# Reshaping a minibinder against a BlaI/MecI/CopY family regulator

The target, a BlaI/MecI/CopY family transcriptional regulator from a Bdellovibrionales bacterium: MAKASLGQQELEVLGLISDREPVSVREVAEAFAQSHGLARTTILTVMDRLRAKGYLSRKKSGGLFMYKTCQKKSQVLRHQVKDFVEKNLGGYVSPFLAYLSDEKVKLDEDELAELKRLIARYENDEQKEAGQ

The starting binder, 94 residues long: SSLLDIVEIFIEIAEKKAKKDNSPESQEKIAAIFALILLILVNKVEKGEDKKKIKKALKLLIKLARKVFPNNPKLLKQLEPLFKFVESLLYSNQ

Predicted structure:
Amino acid sequence: MAKASLGQQELEVLGLISDREPVSVREVAEAFAQSHGLARTTILTVMDRLRAKGYLSRKKSGGLFMYKTCQKKSQVLRHQVKDFVEKNLGGYVSPFLAYLSDEKVKLDEDELAELKRLIARYENDEQKEAGQ
Amino acid sequence: SSLLDIVEIFIEIAEKKAKKDNSPESQEKIAAIFALILLILVNKVEKGEDKKKIKKALKLLIKLARKVFPNNPKLLKQLEPLFKFVESLLYSNQ
């Protein structure tokens, strides 16, 4: 089941949390205050959205909520690339994306040859459209 | 090696298309190629392959994306967070 898409602020915050987990809201806000000038209330809102979308979990430790990521960065990235392609490109590269997203696919010499063949097919479709 | 070969093939295709046609539709197709390269990078990280090669491929990709899309800040704005996220993954000590 696909996770909801993430905006730029959400991706940046999620990446920082993944590197430093477990973290409090204050720790995240301090990191972003220096680099981005974001208010603590903005960071809280972003982290609440991430939790609601299923990307963060929290638990109380020592009187503070401490946050952790629910998925590996690579899993998050895979979902965001798929979402980007589907939303912005109308599924134009969906056959390629499906092929590369299959967890059983390995990019060895045989898979590289298959990828080259898929790219060649993609280029032939471009020549056909341009010729009209 | 083979990762750099894949990246170079995609970049060559993107440069050829950008020279031929700079319409919004063509730029969307080139952005799809860049998204495929990002997915290849994700697969390589999942397999535990050499992070130095992946960093090199990412730096080349970012440099060329800025060269290919100089007049399309909307696409670059959407791609830059993904590039930063991949870079973040490469510096992580997991």

The site is largely helical. Binder helix 2 lies along a nonpolar stretch that includes target Leu77, Val81, Phe84, Phe96 and Leu100. Helix 1 meets the target from Leu112 to Glu126, while helix 4 reaches target Gln8 to Asp19 and Lys73 to Asn88.

Every structure and outcome here is a computed prediction, untested by experiment. Each mutant is made from, and compared with, the best design so far, called the baseline.

## p.Phe85Leu

Q: Phe85, in binder helix 4, touches target Leu11, Gly15, Lys73, Val76 and Leu77. Is predicted binding tighter or looser after p.Phe85Leu?

A: Neither, really, so the baseline stands. Leucine reaches only Val76 and Leu77, but binder Leu82 now also meets target Leu77, which may compensate.

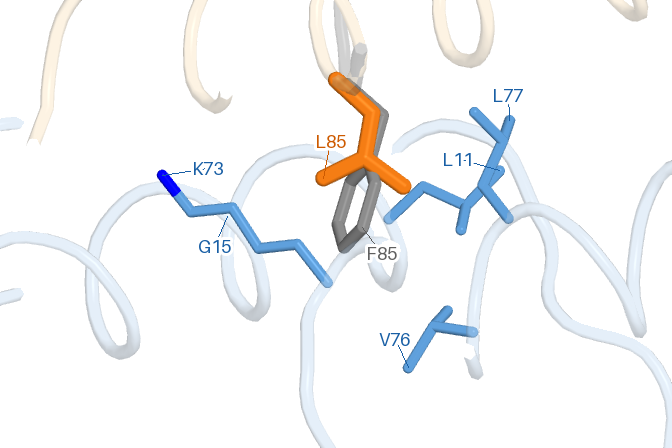
The p.Phe85Leu replacement beside target Leu11, Gly15, Lys73, Val76 and Leu77, with the old side chain gray, the new one orange and target residues blue. Only one of the repeated predictions is pictured each time, with dashes for its possible hydrogen bonds; the text goes by what most predictions agree on, which may be fewer bonds.

## p.Lys20Arg

Q: Lys20, in binder helix 1, has no lasting target contact. Does p.Lys20Arg hurt predicted binding?

A: No, it is essentially unchanged, and lysine stays. Arginine keeps the positive charge and likewise finds no steady partner.

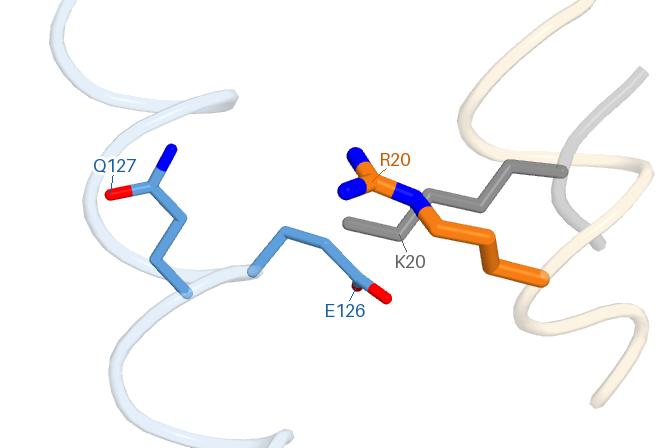
The p.Lys20Arg replacement with target Glu126 and Gln127.

## p.Leu39Asp

Q: Leu39, in binder helix 2, rests against target Arg78, Leu100 and Ser101. Which direction does predicted affinity move with p.Leu39Asp?

A: Downward, and leucine stays. The mutant cannot be placed reliably on the target. Burying a short, charged side chain beside target Leu100 is probably costly, even with Arg78 nearby.

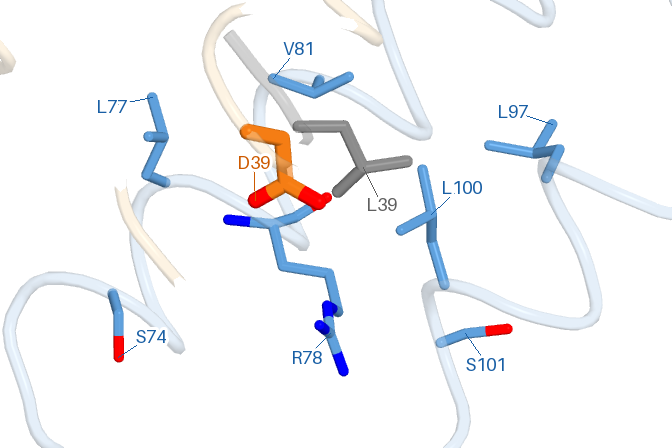
The p.Leu39Asp replacement among target Leu77, Arg78, Val81, Leu100 and Ser101.

## p.Ser2Ile

Q: Ser2, in the binder's N-terminal loop, only grazes target Leu112. Is predicted binding tighter or looser after p.Ser2Ile?

A: Looser, so serine stays. No dependable complex emerges, and such a faint contact does not explain why. Serine often caps the start of a helix, a role isoleucine could not fill.

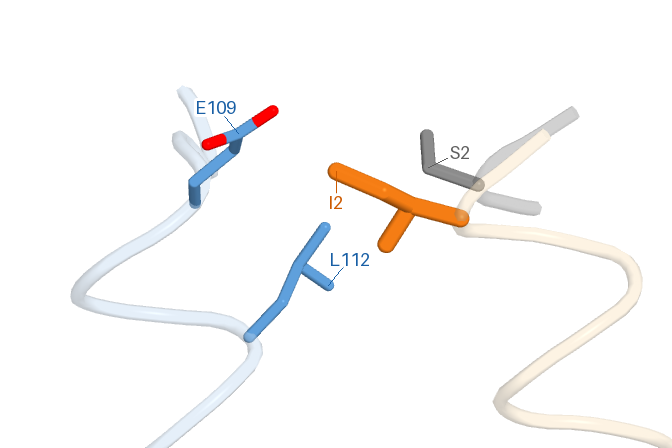
The p.Ser2Ile replacement near target Glu109 and Leu112.

## p.Ile13Lys

Q: Ile13, in binder helix 1, leans on target Glu123. Does p.Ile13Lys hurt predicted binding?

A: No, it is about the same, and the baseline holds. Lysine forms a salt bridge with Glu123 and touches target Ile119, but binder Phe10 loses Ile119. Gain and loss may cancel.

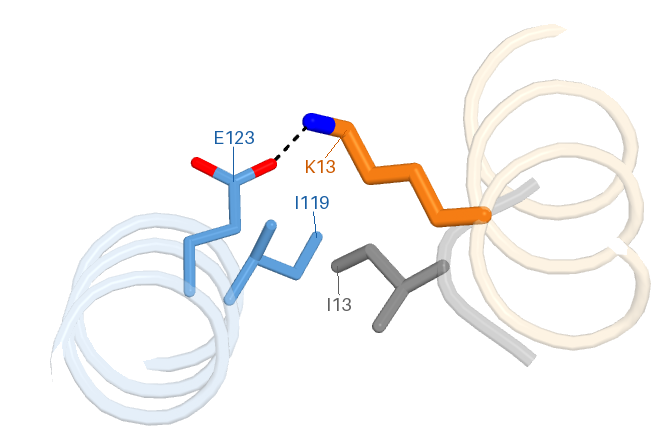
The p.Ile13Lys replacement with target Ile119 and Glu123.

## p.Leu82Ala

Q: Leu82, in binder helix 4, contacts target Gln80 and Phe84. Which direction does predicted affinity move with p.Leu82Ala?

A: Downward, so leucine remains. The binder's placement becomes uncertain. Alanine is probably too short to cover the Phe84 ring and may leave a cavity.

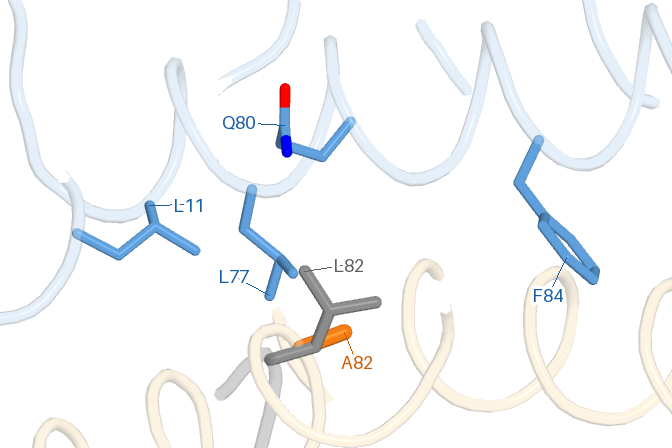
The p.Leu82Ala replacement amid target Leu11, Leu77, Gln80 and Phe84.

## p.Lys44Phe

Q: Lys44, in binder helix 2, touches target Leu107 and hydrogen-bonds to its backbone. Is predicted binding tighter or looser after p.Lys44Phe?

A: Neither, and the mutant is set aside. Phenylalanine cannot make that bond and finds no steady contact. The bond may be dispensable, or offset by shifts such as binder Ile9 meeting target Ile119.

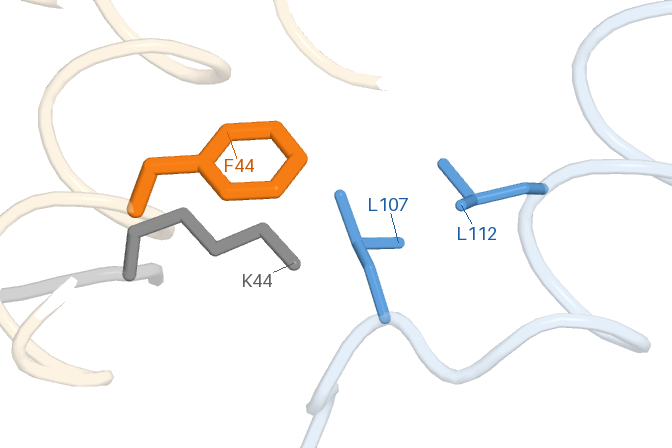
The p.Lys44Phe replacement near target Leu107 and Leu112.

## p.Lys77Tyr

Q: Lys77, in binder helix 4, just brushes target Gln8. Does p.Lys77Tyr hurt predicted binding?

A: No, it hardly changes, and lysine stays. Tyrosine also only skims Gln8, suggesting a position too peripheral for a ring to help.

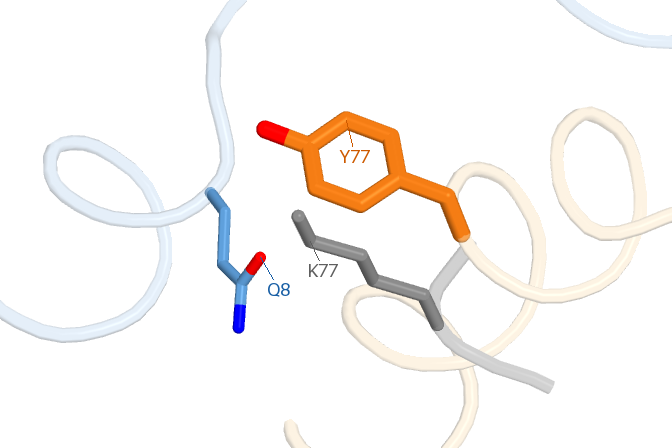
The p.Lys77Tyr replacement beside target Gln8.

## p.Lys29Phe

Q: Lys29, in binder helix 2, touches target Tyr92 and Tyr122, with a backbone hydrogen bond to Tyr122 and a salt bridge to Glu129. Which direction does predicted affinity move with p.Lys29Phe?

A: Nowhere; it stays put, as does the baseline. Phenylalanine keeps only the packing against Tyr122. Ring-to-ring contact may make up for the lost polar links, or those links may be worth little.

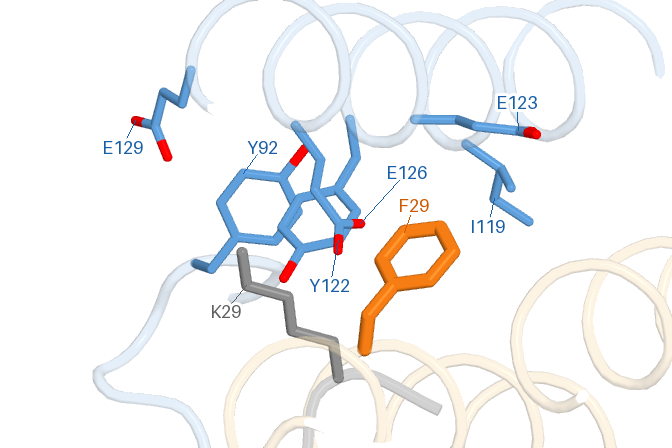
The p.Lys29Phe replacement with target Tyr92, Tyr122 and Glu129.

## p.Phe10Leu/p.Leu36Asn/p.Glu46Leu/p.Leu82Glu

Q: Binder Phe10 (helix 1) touches target Leu115 and Ile119. In helix 2, Leu36 meets target Phe96, Leu97 and Leu100, and Glu46 bonds with target Ser74 and Arg78. Leu82 (helix 4) contacts target Gln80 and Phe84. Is predicted binding tighter or looser after these replacements?

A: Looser, and none is kept. No trustworthy binding arrangement appears. Polar groups land on nonpolar patches while a salt bridge is removed, all plausible costs, but the blame cannot be apportioned.

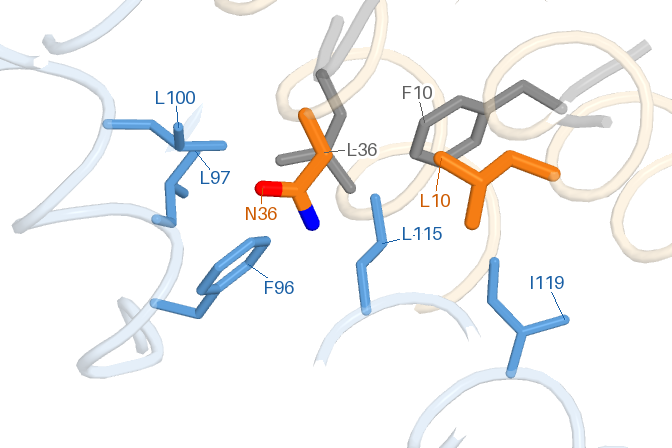
The p.Leu36Asn and p.Phe10Leu replacements with target Phe96, Leu97, Leu100, Leu115 and Ile119.

## p.Ile13Tyr/p.Ile40Tyr/p.Glu46Ser/p.Leu79Trp

Q: Binder Ile13 (helix 1) touches target Glu123. In helix 2, Ile40 sits among target Leu100, Leu107 and Leu115, and Glu46 bonds with target Ser74 and Arg78. Leu79 (helix 4) meets target Phe84. Do these replacements hurt predicted binding?

A: Yes, so the baseline stands. The mutant has no convincing position on the target. Bulky rings may crowd the interface, and serine cannot form the salt bridge, though neither effect is isolated.

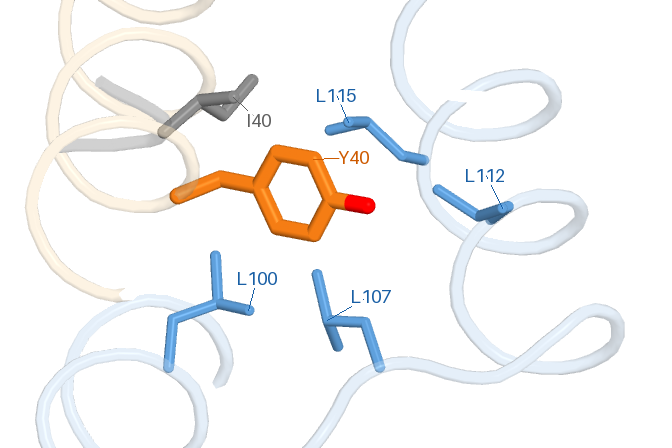
The p.Ile40Tyr replacement among target Leu100, Leu107, Leu112 and Leu115.

## p.Pro81Ile

Q: Pro81, in binder helix 4, contacts target Gln8 and Leu11. Which direction does predicted affinity move with p.Pro81Ile?

A: Upward, and this mutant becomes the baseline. Isoleucine touches only Gln8 and some packing elsewhere is lost, so contacts do not explain the gain. Replacing proline restores a backbone hydrogen-bond donor, which may steady the helix.

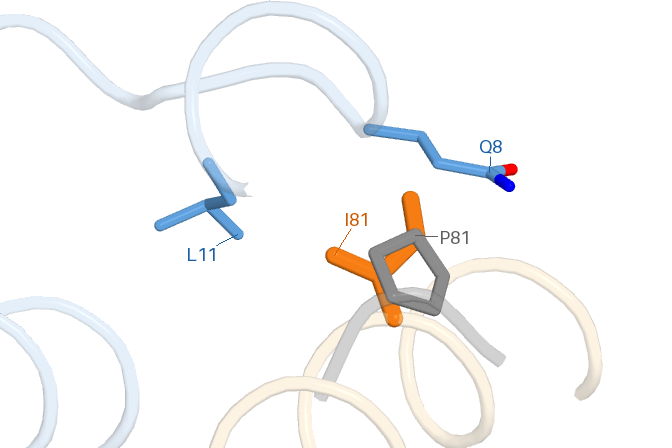
The p.Pro81Ile replacement beside target Gln8 and Leu11.

## p.Leu75Ile

Q: Leu75, in binder helix 4, lies against target Phe84. Is predicted binding tighter or looser after p.Leu75Ile?

A: Neither, really, and the baseline holds. Isoleucine makes no persistent target contact here, suggesting that the leucine contact contributes little.

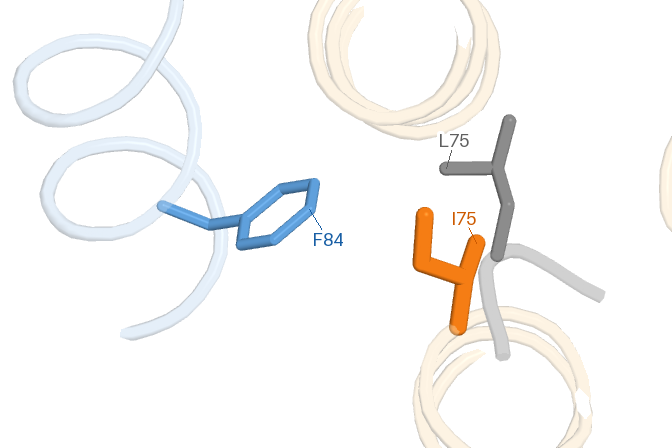
The p.Leu75Ile replacement near target Phe84.

## p.Ala31Val/p.Leu39Trp/p.Val42Ile/p.Leu75Ile

Q: In binder helix 2, Ala31 touches target Phe84, Leu39 meets target Arg78, and Val42 contacts target Ser74, Leu77 and Arg78. Leu75 (helix 4) also touches Phe84. Do these replacements hurt predicted binding?

A: No, they help greatly, and all enter the baseline. Val31 adds target Asn88 and Leu89, while Trp39 spans target Arg78, Val81, Lys82 and Leu100. Ile42 keeps Leu77 and Arg78, and Ile75 meets Phe84 and Asn88. Binder Lys84 also gains a salt bridge to target Glu12.

Larger nonpolar side chains probably fill the interface better. No single replacement can take the credit, and p.Leu75Ile alone makes little difference.

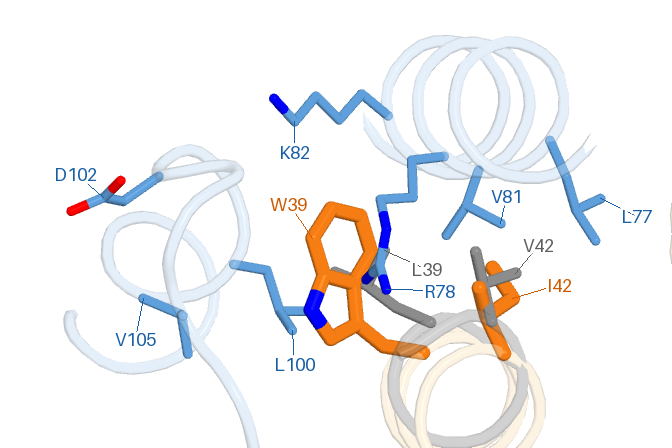
The p.Leu39Trp and p.Val42Ile replacements with target Leu77, Arg78, Val81, Lys82 and Leu100.

## p.Glu28Lys

Q: Glu28, in binder helix 2, touches target Leu89. Which direction does predicted affinity move with p.Glu28Lys?

A: Essentially nowhere, so glutamate stays. Lysine keeps Leu89 and adds target Tyr92. Both neighbours are uncharged, which may be why reversing the charge matters little.

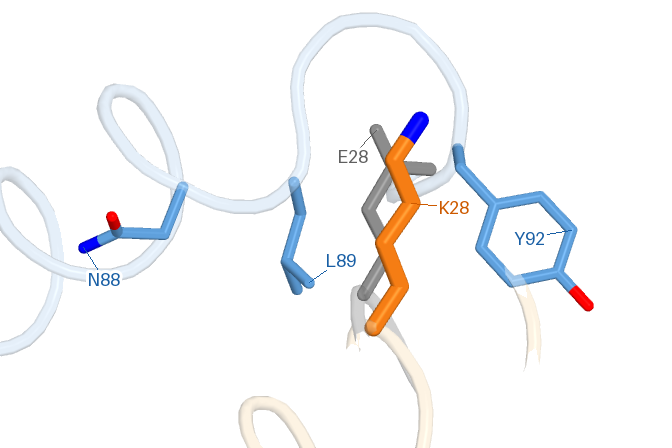
The p.Glu28Lys replacement near target Asn88, Leu89 and Tyr92.

## p.Ile33Leu/p.Leu36Met/p.Gln78Ala/p.Leu89Phe

Q: In binder helix 2, Ile33 grazes target Tyr122, and Leu36 contacts target Phe96, Leu115 and Leu118. In helix 4, Gln78 touches target Phe84 and hydrogen-bonds to Asn88, while Leu89 meets target Lys73 and Ser74. Is predicted binding tighter or looser after these replacements?

A: Looser, and all are dropped. Leu33 only brushes target Leu115, and Met36 touches target Phe96, Tyr99, Leu115 and Ile119. Ala78 loses the hydrogen bond, and Phe89 trades target Ser74 for Leu77. Binder Lys84 loses its salt bridge, and binder Phe85 parts from target Gly15 and Lys73. Helix 4 may be less well seated, though no one replacement can be blamed.

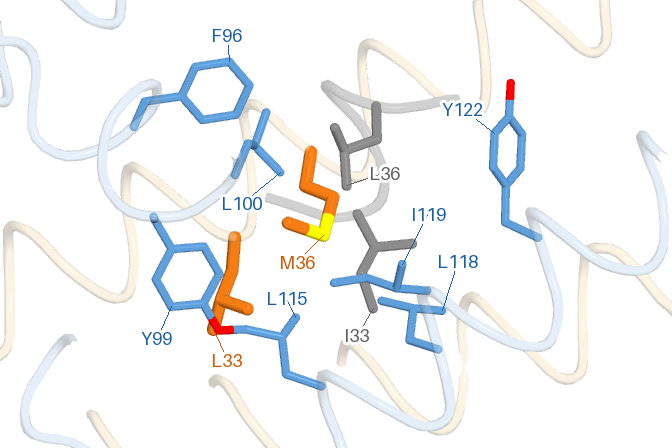
The p.Leu36Met and p.Ile33Leu replacements with target Phe96, Tyr99, Leu115, Leu118, Ile119 and Tyr122.

## p.Ile9Lys

Q: Ile9, in binder helix 1, rests against target Lys116. Does p.Ile9Lys hurt predicted binding?

A: No, it helps, giving a new baseline. Lysine has no steady target contact, so the benefit is probably indirect. Binder Leu3, Ile6 and Phe10 gain target Leu112, Leu115 and Tyr122 respectively, while Ile13 and Ile40 lose some packing. A solvent-friendly residue here may let helix 1 settle better.

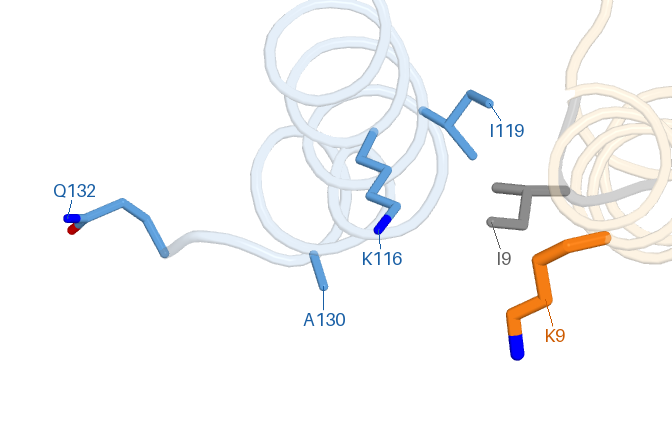
The p.Ile9Lys replacement near target Lys116 and Ile119.

## The best design

The best design carries p.Ile9Lys/p.Ala31Val/p.Leu39Trp/p.Val42Ile/p.Leu75Ile/p.Pro81Ile. It is predicted to bind far better than the starting binder, with a confidently modelled interface.

Its sequence: SSLLDIVEKFIEIAEKKAKKDNSPESQEKIVAIFALILWILINKVEKGEDKKKIKKALKLLIKLARKVFPNNPKILKQLEILFKFVESLLYSNQ

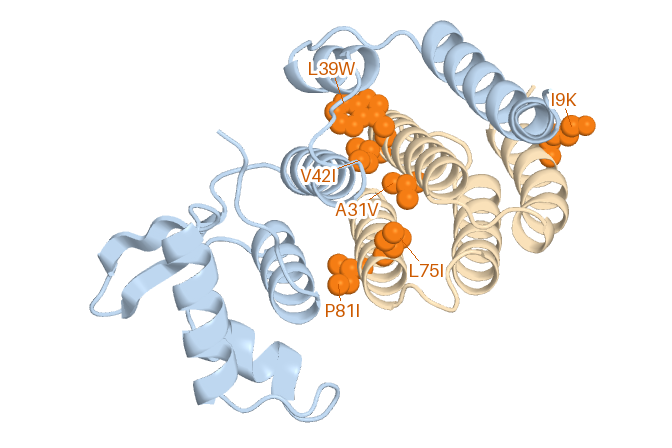
The whole final complex, with the target pale blue, the binder pale orange and side chains that differ from the start as orange spheres.

## What this target wants

The predictions favor a well-filled nonpolar interface. On binder helix 2, that means a large hydrophobic residue at 39, against target Arg78, Val81 and Leu100, with aliphatic residues at 31, 36, 40 and 42. Trp39, Val31 and Ile42 are supported only as a group, along with Ile75.

On helix 4, they favor a leucine-sized side chain at binder 82 against target Phe84, and isoleucine over proline at 81. Position 85 accepts phenylalanine or leucine. On helix 1, binder Leu3, Ile6 and Phe10 cover the target from Leu112 to Tyr122, while position 9 does better with lysine than isoleucine.

Polar links worth preserving include binder Glu46 with target Ser74 and Arg78, and binder Gln78 with target Asn88, although neither is tested alone. The replacements tried singly at binder 13, 20, 28, 29, 44 and 77 change little.

The predictions argue against aspartate at binder 39, alanine at 82 and isoleucine at 2. Less certainly, they discourage polar residues at 36 and 82, and bulky rings introduced together at 13, 40 and 79.